Mutating a minibinder against Gordonia ribonuclease P protein

The target is the ribonuclease P protein component from Gordonia.

Target sequence: MTAPRHRISRGSDFSRTLRTGVRVSARDFVLHASPVPPVWPDDSRIRRDVALHGGPWLGLIVSKAVGPAVTRHAVARRLRAAFTATMDSCPSPETYVVVRAHRSAAQRSSVELAEQLEAAWRHPRLAAGARR

Starting binder sequence: MSDLKISDFAEEFEGLSPDQAEGFALWLRFVLADDYYVEGPFENLTREEWAAQIRRTARELRAE

The predicted pose of the binder on its target:
């Protein structure tokens, strides 16, 4: 189980990624991607929560428009599985990734979401960052 | 159900840059609305635990 090691754990990392991250739109979600900052704002830590395993790290936001709680949890589970299955294709491993699921994500399997994530990893804005 | 509103955290916006304030407001919209589920350490938080996390987020942003 690798989910805890690849999850965004700080609200500030969510906030920054949502505002300043590179945005890539897929059919059923929007992906925001932001590099891990070089200096941690937490003076008790230097980069321990991300340095142990490398990235990328996932944050999920699922709108209630997706459906009732059981449907929202299922969508989150499918997106986590899709992220885990495809994260090695992320061109820059030192990256926070926030995925915001649209209502339409409720109609998708984890395989269909993984196909969209694979395409997102190849998007020019993300791929350009990886060439550095 | 939830009584927490963005206005309850007005003081937390002090000291944030314009970009930080916009990101914080956007994140607050997602976490305070009954309409969203945010994965990770934020699952199943009580109202008071959410307020503490929101205030911590502002402190973290100011430290950047």

Every structure and binding verdict below comes from computation, and none has been measured in an experiment.

Q: In helix 2 of the binder, W27 lies against the target's G11, F14, S15 and L18. Is W27->T predicted to help, hurt or be neutral?

A: It helps in the prediction, and this variant becomes the baseline, the design on which further mutations are made. T27 touches only target F14. In a binder loop, P41 gains contact with target R10, G11 and F14, while F42 leaves target R10 and F14. Removing the bulky indole probably lets the proline settle closer to the target.

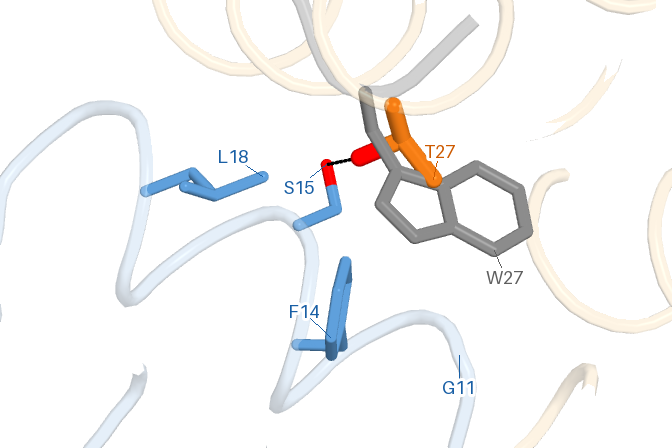
W27->T beside target G11, F14, S15 and L18, with the old side chain in gray, the new one in orange and target residues in blue. Here and below, any dashes link polar atoms that lie close in one sampled model; the description keeps to bonds found in a majority of the models.

Q: Binder P41 now nestles against target I8, S9, R10, G11 and F14. Suppose someone swaps in P41->G. Would that be an upgrade for binding?

A: No, a predicted downgrade. G41 makes a backbone hydrogen bond with target I8, and binder F42 regains target F14, but the proline's broad contact is gone. The ring likely both fills space and stiffens the loop, and glycine does neither.

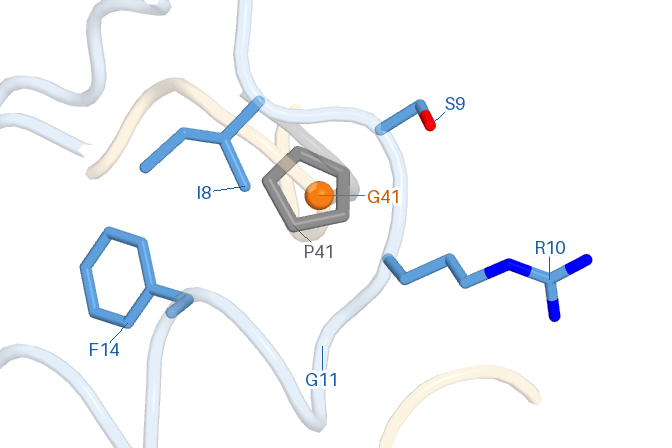
P41->G with target I8, S9, R10, G11 and F14.

Q: Binder loop residue F42 touches target G11, while the binder's last residue, E64, forms a salt bridge with target R16 and lies near the like-charged target D13. What is your best estimate: does F42->L with E64->D strengthen, weaken or preserve binding?

A: It weakens binding greatly, by this estimate. The variant cannot be placed reliably on the target, so there are no new contacts to interpret, and the effects of the two mutations cannot be separated.

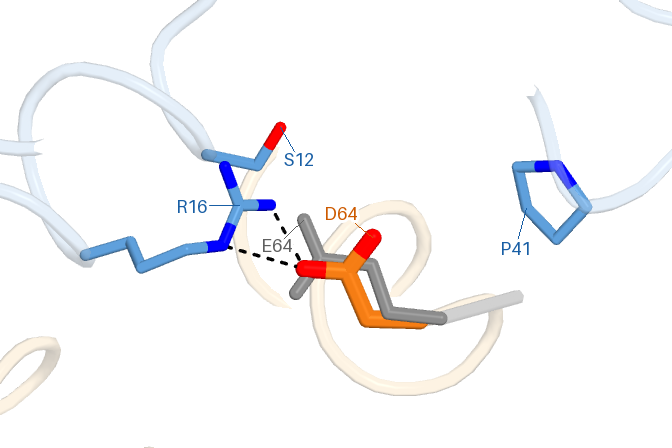
E64->D with the target's S12, R16 and P41.

Q: Binder D19, in helix 2, forms a salt bridge with target R19 and touches target T20, while binder P41 covers target I8 through G11 and F14. How would you characterise the binding outcome of D19->E with P41->G?

A: Severely impaired binding is predicted. E19 only grazes R19, and G41 again trades the proline's packing for a backbone hydrogen bond with I8. Binder L26 and F42 gain contact with target L18 and F14, respectively. Since P41->G alone costs less, the lost salt bridge may add to the damage.

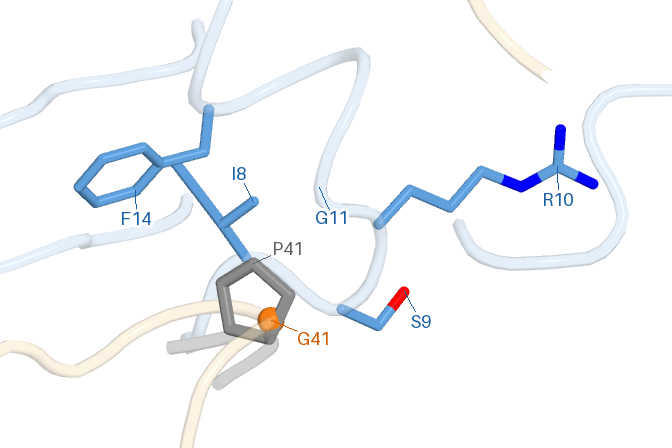
P41->G with target I8, S9, R10, G11 and F14.

Q: F30, in the binder's helix 2, rests against target L18, I61 and R100. May I ask whether F30->K is bad news for binding?

A: Yes, it is predicted to be very bad news, with no trustworthy arrangement of the complex. Lysine is probably a poor fit because it removes the aromatic ring and brings a positive charge to two hydrophobic side chains and an arginine.

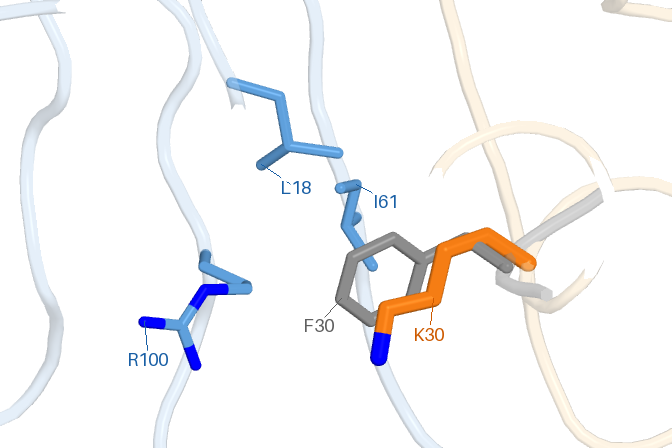
F30->K with target L18, I61 and R100.

Q: Binder P41 sits on target I8 through G11 and F14, whereas binder A63, in helix 3, has no lasting contact with the target. Is the variant with P41->S and A63->E worse at binding than the baseline?

A: Yes, it is predicted to be much worse. S41 hydrogen-bonds to the backbone of target I8, S9 and R10, binder F42 and E43 reach target F14 and R7, respectively, and E63 finds no steady partner. Polar bonds may be a poor substitute for the proline's shape and rigidity, although A63->E could share the blame.

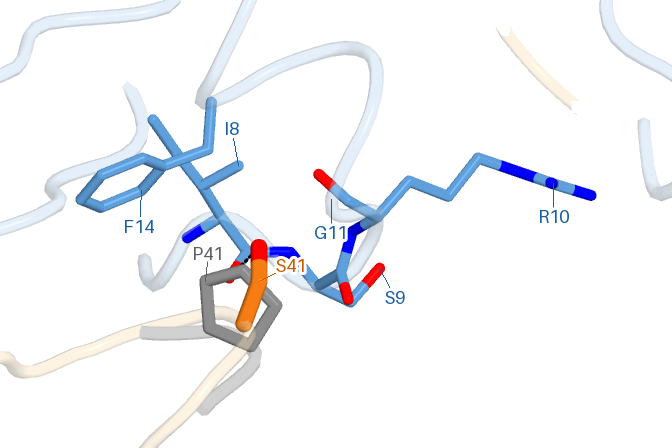
P41->S with target I8, S9, R10, G11 and F14.

Q: In the binder's helix 3, E60 forms a salt bridge with target R10 and hydrogen-bonds to both the backbone and the side chain of target S12. How do you rate E60->F: helps, hurts or neutral?

A: It hurts predicted binding. F60 still leans on R10, but the salt bridge and hydrogen bonds disappear. This polar spot seems to suit a carboxylate, which can pair with arginine and accept hydrogen bonds at once.

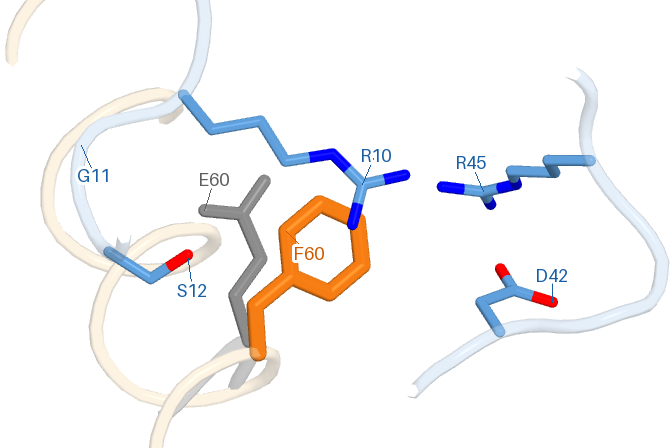
E60->F with target R10, G11, S12, D42 and R45.

Q: Binder F42, next to the loop proline, touches only target G11. Suppose someone swaps in F42->M. Would that be an upgrade for binding?

A: No, it is a large predicted downgrade, and no dependable binding mode emerges. One small contact hardly explains so great a loss. The aromatic ring may support the loop or the binder's own core, which would also fit the poor result of the variant containing F42->L.

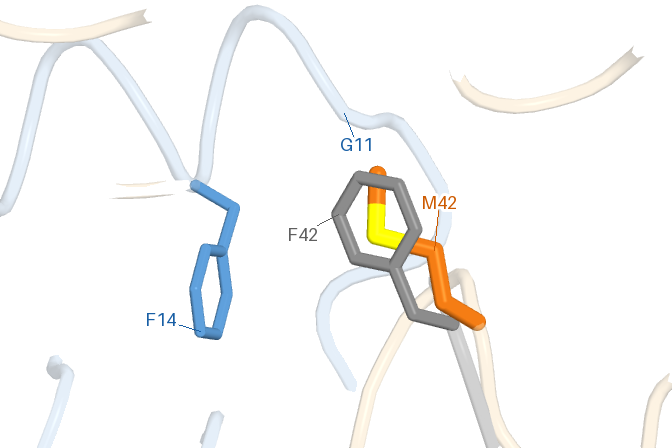
F42->M with target G11 and F14.

Q: Binder F24, in helix 2, hydrogen-bonds through its backbone to target S15. By your best estimate, does F24->V strengthen, weaken or preserve binding?

A: It sharply weakens predicted binding and leaves the binder's placement uncertain. Valine has the same backbone atoms, so that contact does not explain the result. A smaller, beta-branched side chain may instead destabilise the helix or loosen the packing within the binder.

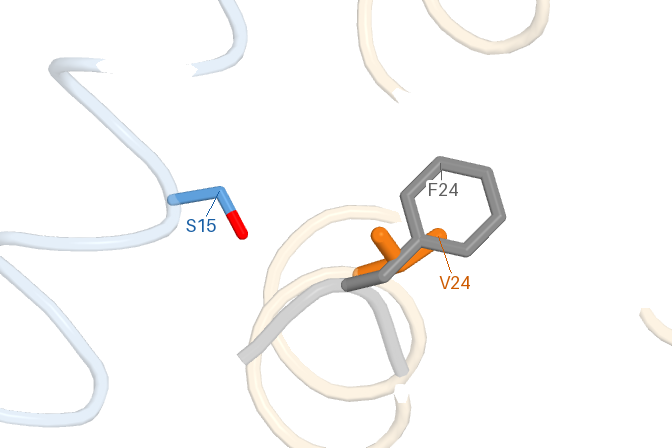
F24->V with target S15.

Q: The ring of binder F30 lies on target L18, I61 and R100. How would you characterise the binding outcome of F30->Y?

A: Improved binding is predicted, and Y30 joins T27 in the baseline. Tyrosine keeps the contacts with L18, I61 and R100 and adds a hydrogen bond to R100. It likely suits this mixed surface by offering a ring to the hydrophobic side chains and a hydroxyl to the arginine.

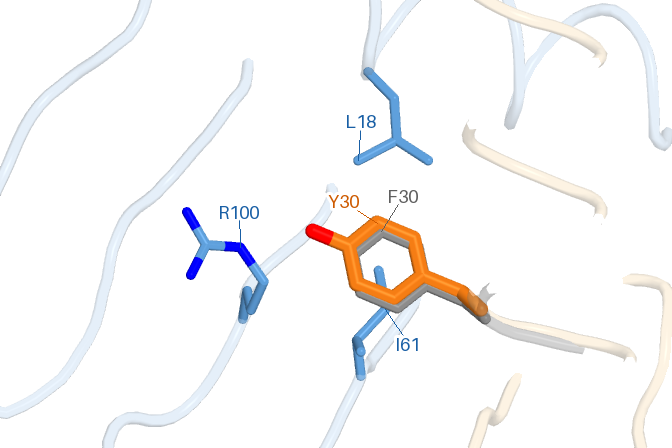
F30->Y with target L18, I61 and R100.

Q: Binder T27 touches target F14, and binder Y30 engages target L18, I61 and R100. If you don't mind my asking, is T27->Y with Y30->E bad news for binding?

A: Yes, very bad news in the prediction, which yields no credible complex. The variant puts bulk back at position 27 and strips the ring from position 30. Earlier variants suggest that either could be harmful, but this one does not tell them apart.

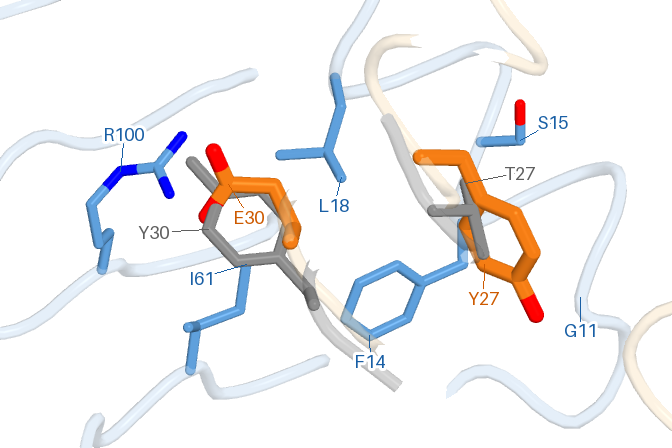
Y30->E and T27->Y with target G11, F14, S15, L18, I61 and R100.

Q: Binder Y30 covers target L18 and I61 and hydrogen-bonds to target R100, while binder loop residue D35 pairs its backbone with that of target K64. Is the variant with Y30->V and D35->Y worse at binding than the baseline?

A: Yes, its computed binding is far worse. Y35 keeps the backbone bond and also rests against K64, but V30 reaches only I61, and binder D19 stops packing against target R19. Valine is probably too short to span the tyrosine's patch, though losing an acid near K64 may also matter.

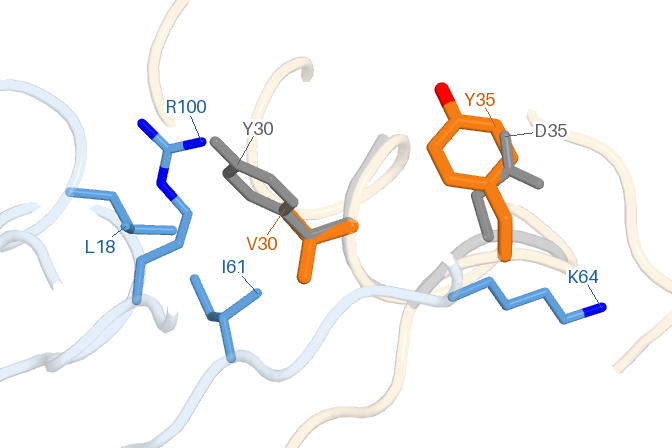
D35->Y and Y30->V with target L18, I61, K64 and R100.

Q: L61, in the binder's helix 3, sits against target S12. How do you rate L61->G: helps, hurts or neutral?

A: It hurts predicted binding badly. G61 scarcely reaches S12. Binder T27 gains a hydrogen bond to target S15, but binder G23 and F24 lose their backbone bonds to that serine, and binder D19 loses its packing against target R19. Glycine removes a hydrophobic side chain and tends to destabilise helices, so the disturbance plausibly spreads from helix 3 to helix 2.

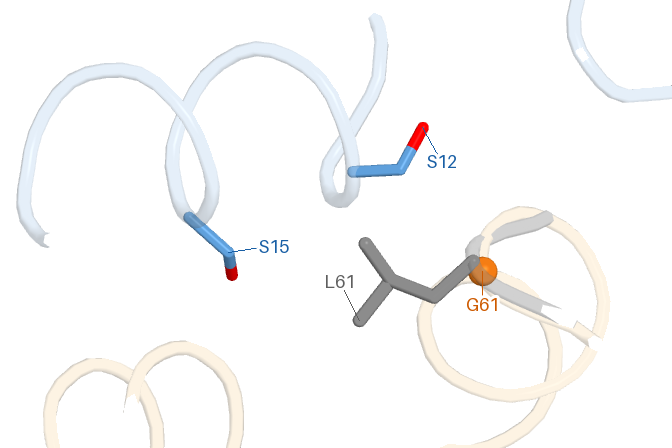
L61->G with target S12 and S15.

Q: Y37, in the binder's strand, makes a backbone hydrogen bond with target V62 and lies against target V62, R72, H73 and A76. Binder W50, in helix 3, has no consistent target contact. Suppose someone swaps in Y37->D and W50->H. Would that be an upgrade for binding?

A: Yes, a predicted upgrade, and both mutations enter the baseline. D37 keeps the backbone bond and, although its side chain touches only R72, forms a salt bridge there. Binder D34 gains a salt bridge with target K64, while H50 stays out of the interface. Better charge pairing with this basic surface is a likely reason, but an indirect contribution from W50->H cannot be excluded.

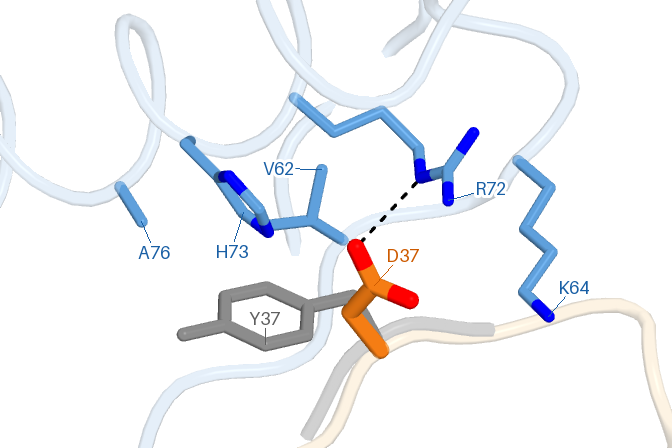
Y37->D with target V62, K64, R72, H73 and A76.

Q: In this baseline, binder P41 still fits against target I8, S9, R10, G11 and F14. Would you estimate that P41->G now strengthens, weakens or preserves binding?

A: It weakens binding, by this estimate. G41 again offers only a backbone hydrogen bond with I8. Binder F24 loses its bond to target S15, and binder E60 its packing against target R10. The repeated result suggests that the proline's fit matters in both backgrounds.

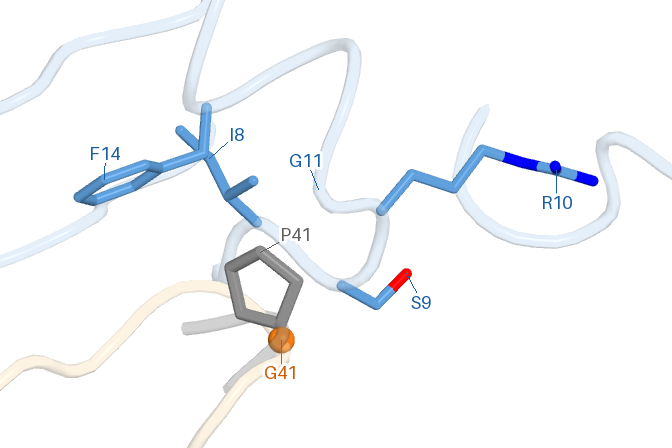
P41->G with target I8, S9, R10, G11 and F14.

Q: Binder Y30 contacts target L18, I61 and R100, and binder D37 pairs its charge with target R72. How would you characterise the binding outcome of Y30->I with D37->I?

A: Impaired binding is predicted. I30 touches only I61, giving up L18 and the hydrogen bond to R100. I37 keeps the backbone bond with target V62 and meets target R72 and H73, but cannot form a salt bridge. Each position loses a polar link to an arginine, and either loss could contribute.

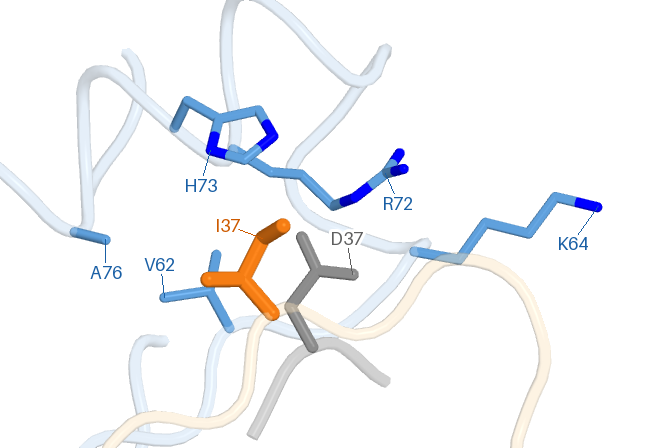
D37->I with target V62, K64, R72, H73 and A76.

Q: Binder D19 and D37 form salt bridges with target R19 and R72, respectively. May I ask whether D19->E with D37->L is bad news for binding?

A: Yes, the prediction is bad news. E19 retains its salt bridge and packs against R19. L37 keeps the backbone bond and touches target R72 and H73, but its salt bridge is gone, as are the links from binder Y30 to target R100 and binder D34 to target K64. The missing charge at position 37 looks the likelier cause, though it is not tested alone.

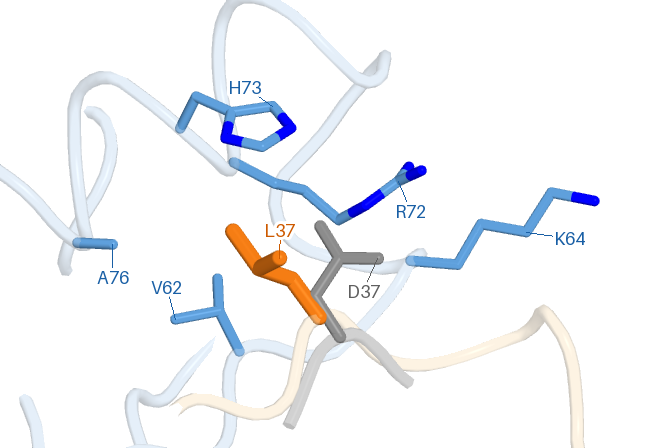
D37->L with target V62, K64, R72, H73 and A76.

Q: Binder D19 pairs with target R19, and binder D35 makes a backbone hydrogen bond with target K64. Is the variant with D19->E and D35->T worse at binding than the baseline?

A: Yes, it is predicted to be worse. T35 preserves the backbone bond and binder T27 picks up target S15, but E19 touches target T20 instead of bridging to R19. Across the variants, glutamate seems a less dependable partner for R19 than aspartate. Removing a negative charge near K64 could also play a part.

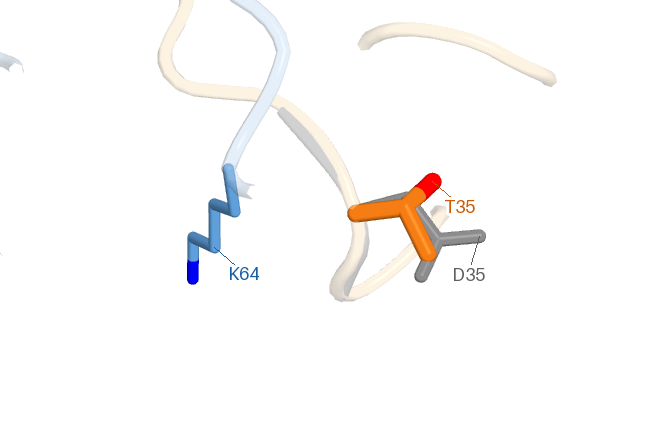
D35->T with target K64.

Q: E39, in the binder's strand, forms salt bridges with target R7 and R80, and meets target L60 through both packing and a backbone hydrogen bond. How do you rate E39->D: helps, hurts or neutral?

A: It hurts predicted binding. D39 keeps the contacts with L60 and the salt bridge with R80, but loses R7. The charge is the same, so the likely cause is reach: aspartate is one methylene shorter and seems unable to serve both arginines.

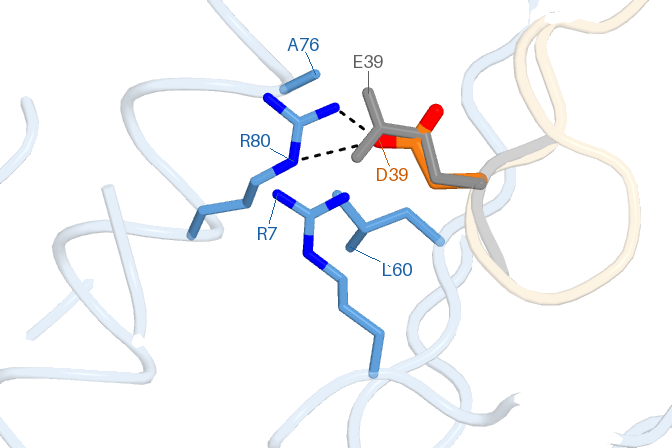
E39->D with target R7, L60, A76 and R80.

The best design overall carries W27->T, F30->Y, Y37->D and W50->H. It is predicted to bind far better than the starting design, and its interface is modelled with confidence.

Final binder sequence: MSDLKISDFAEEFEGLSPDQAEGFALTLRYVLADDYDVEGPFENLTREEHAAQIRRTARELRAE

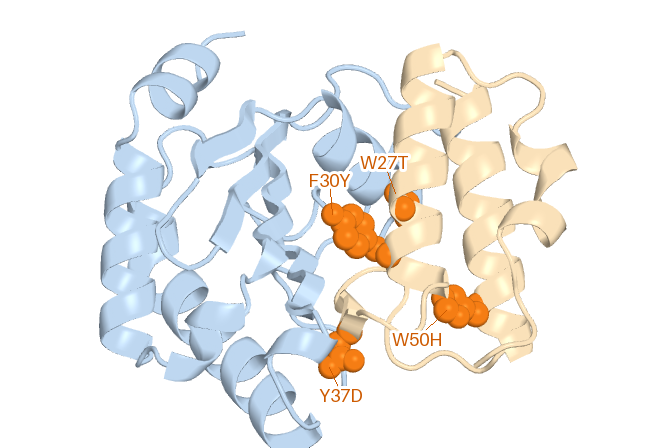
The whole final complex, with the target in pale blue, the binder in pale orange and the side chains that differ from the start as orange spheres.

The predictions favor a binder that pairs its backbone at positions 35, 37 and 39 with target K64, V62 and L60, and that meets the target's basic residues with acids of suitable length. Binder E39 spans target R7 and R80, and binder E60 holds target R10 and S12. Binder D37 and D19 pair with target R72 and R19, although the evidence for these two comes from combined mutations.

They also favor an aromatic ring at binder position 30, preferably tyrosine, to cover target L18 and I61 and hydrogen-bond to target R100. Near target F14, the preferred binder residues are a small threonine at 27, proline at 41 and phenylalanine at 42. Binder F24 and L61 are worth keeping, perhaps because they support the fold. By these predictions, the things to avoid are bulk at 27, a charged or short aliphatic side chain at 30, glycine at 41 or 61, and shortening or removing the acids that reach the target's arginines.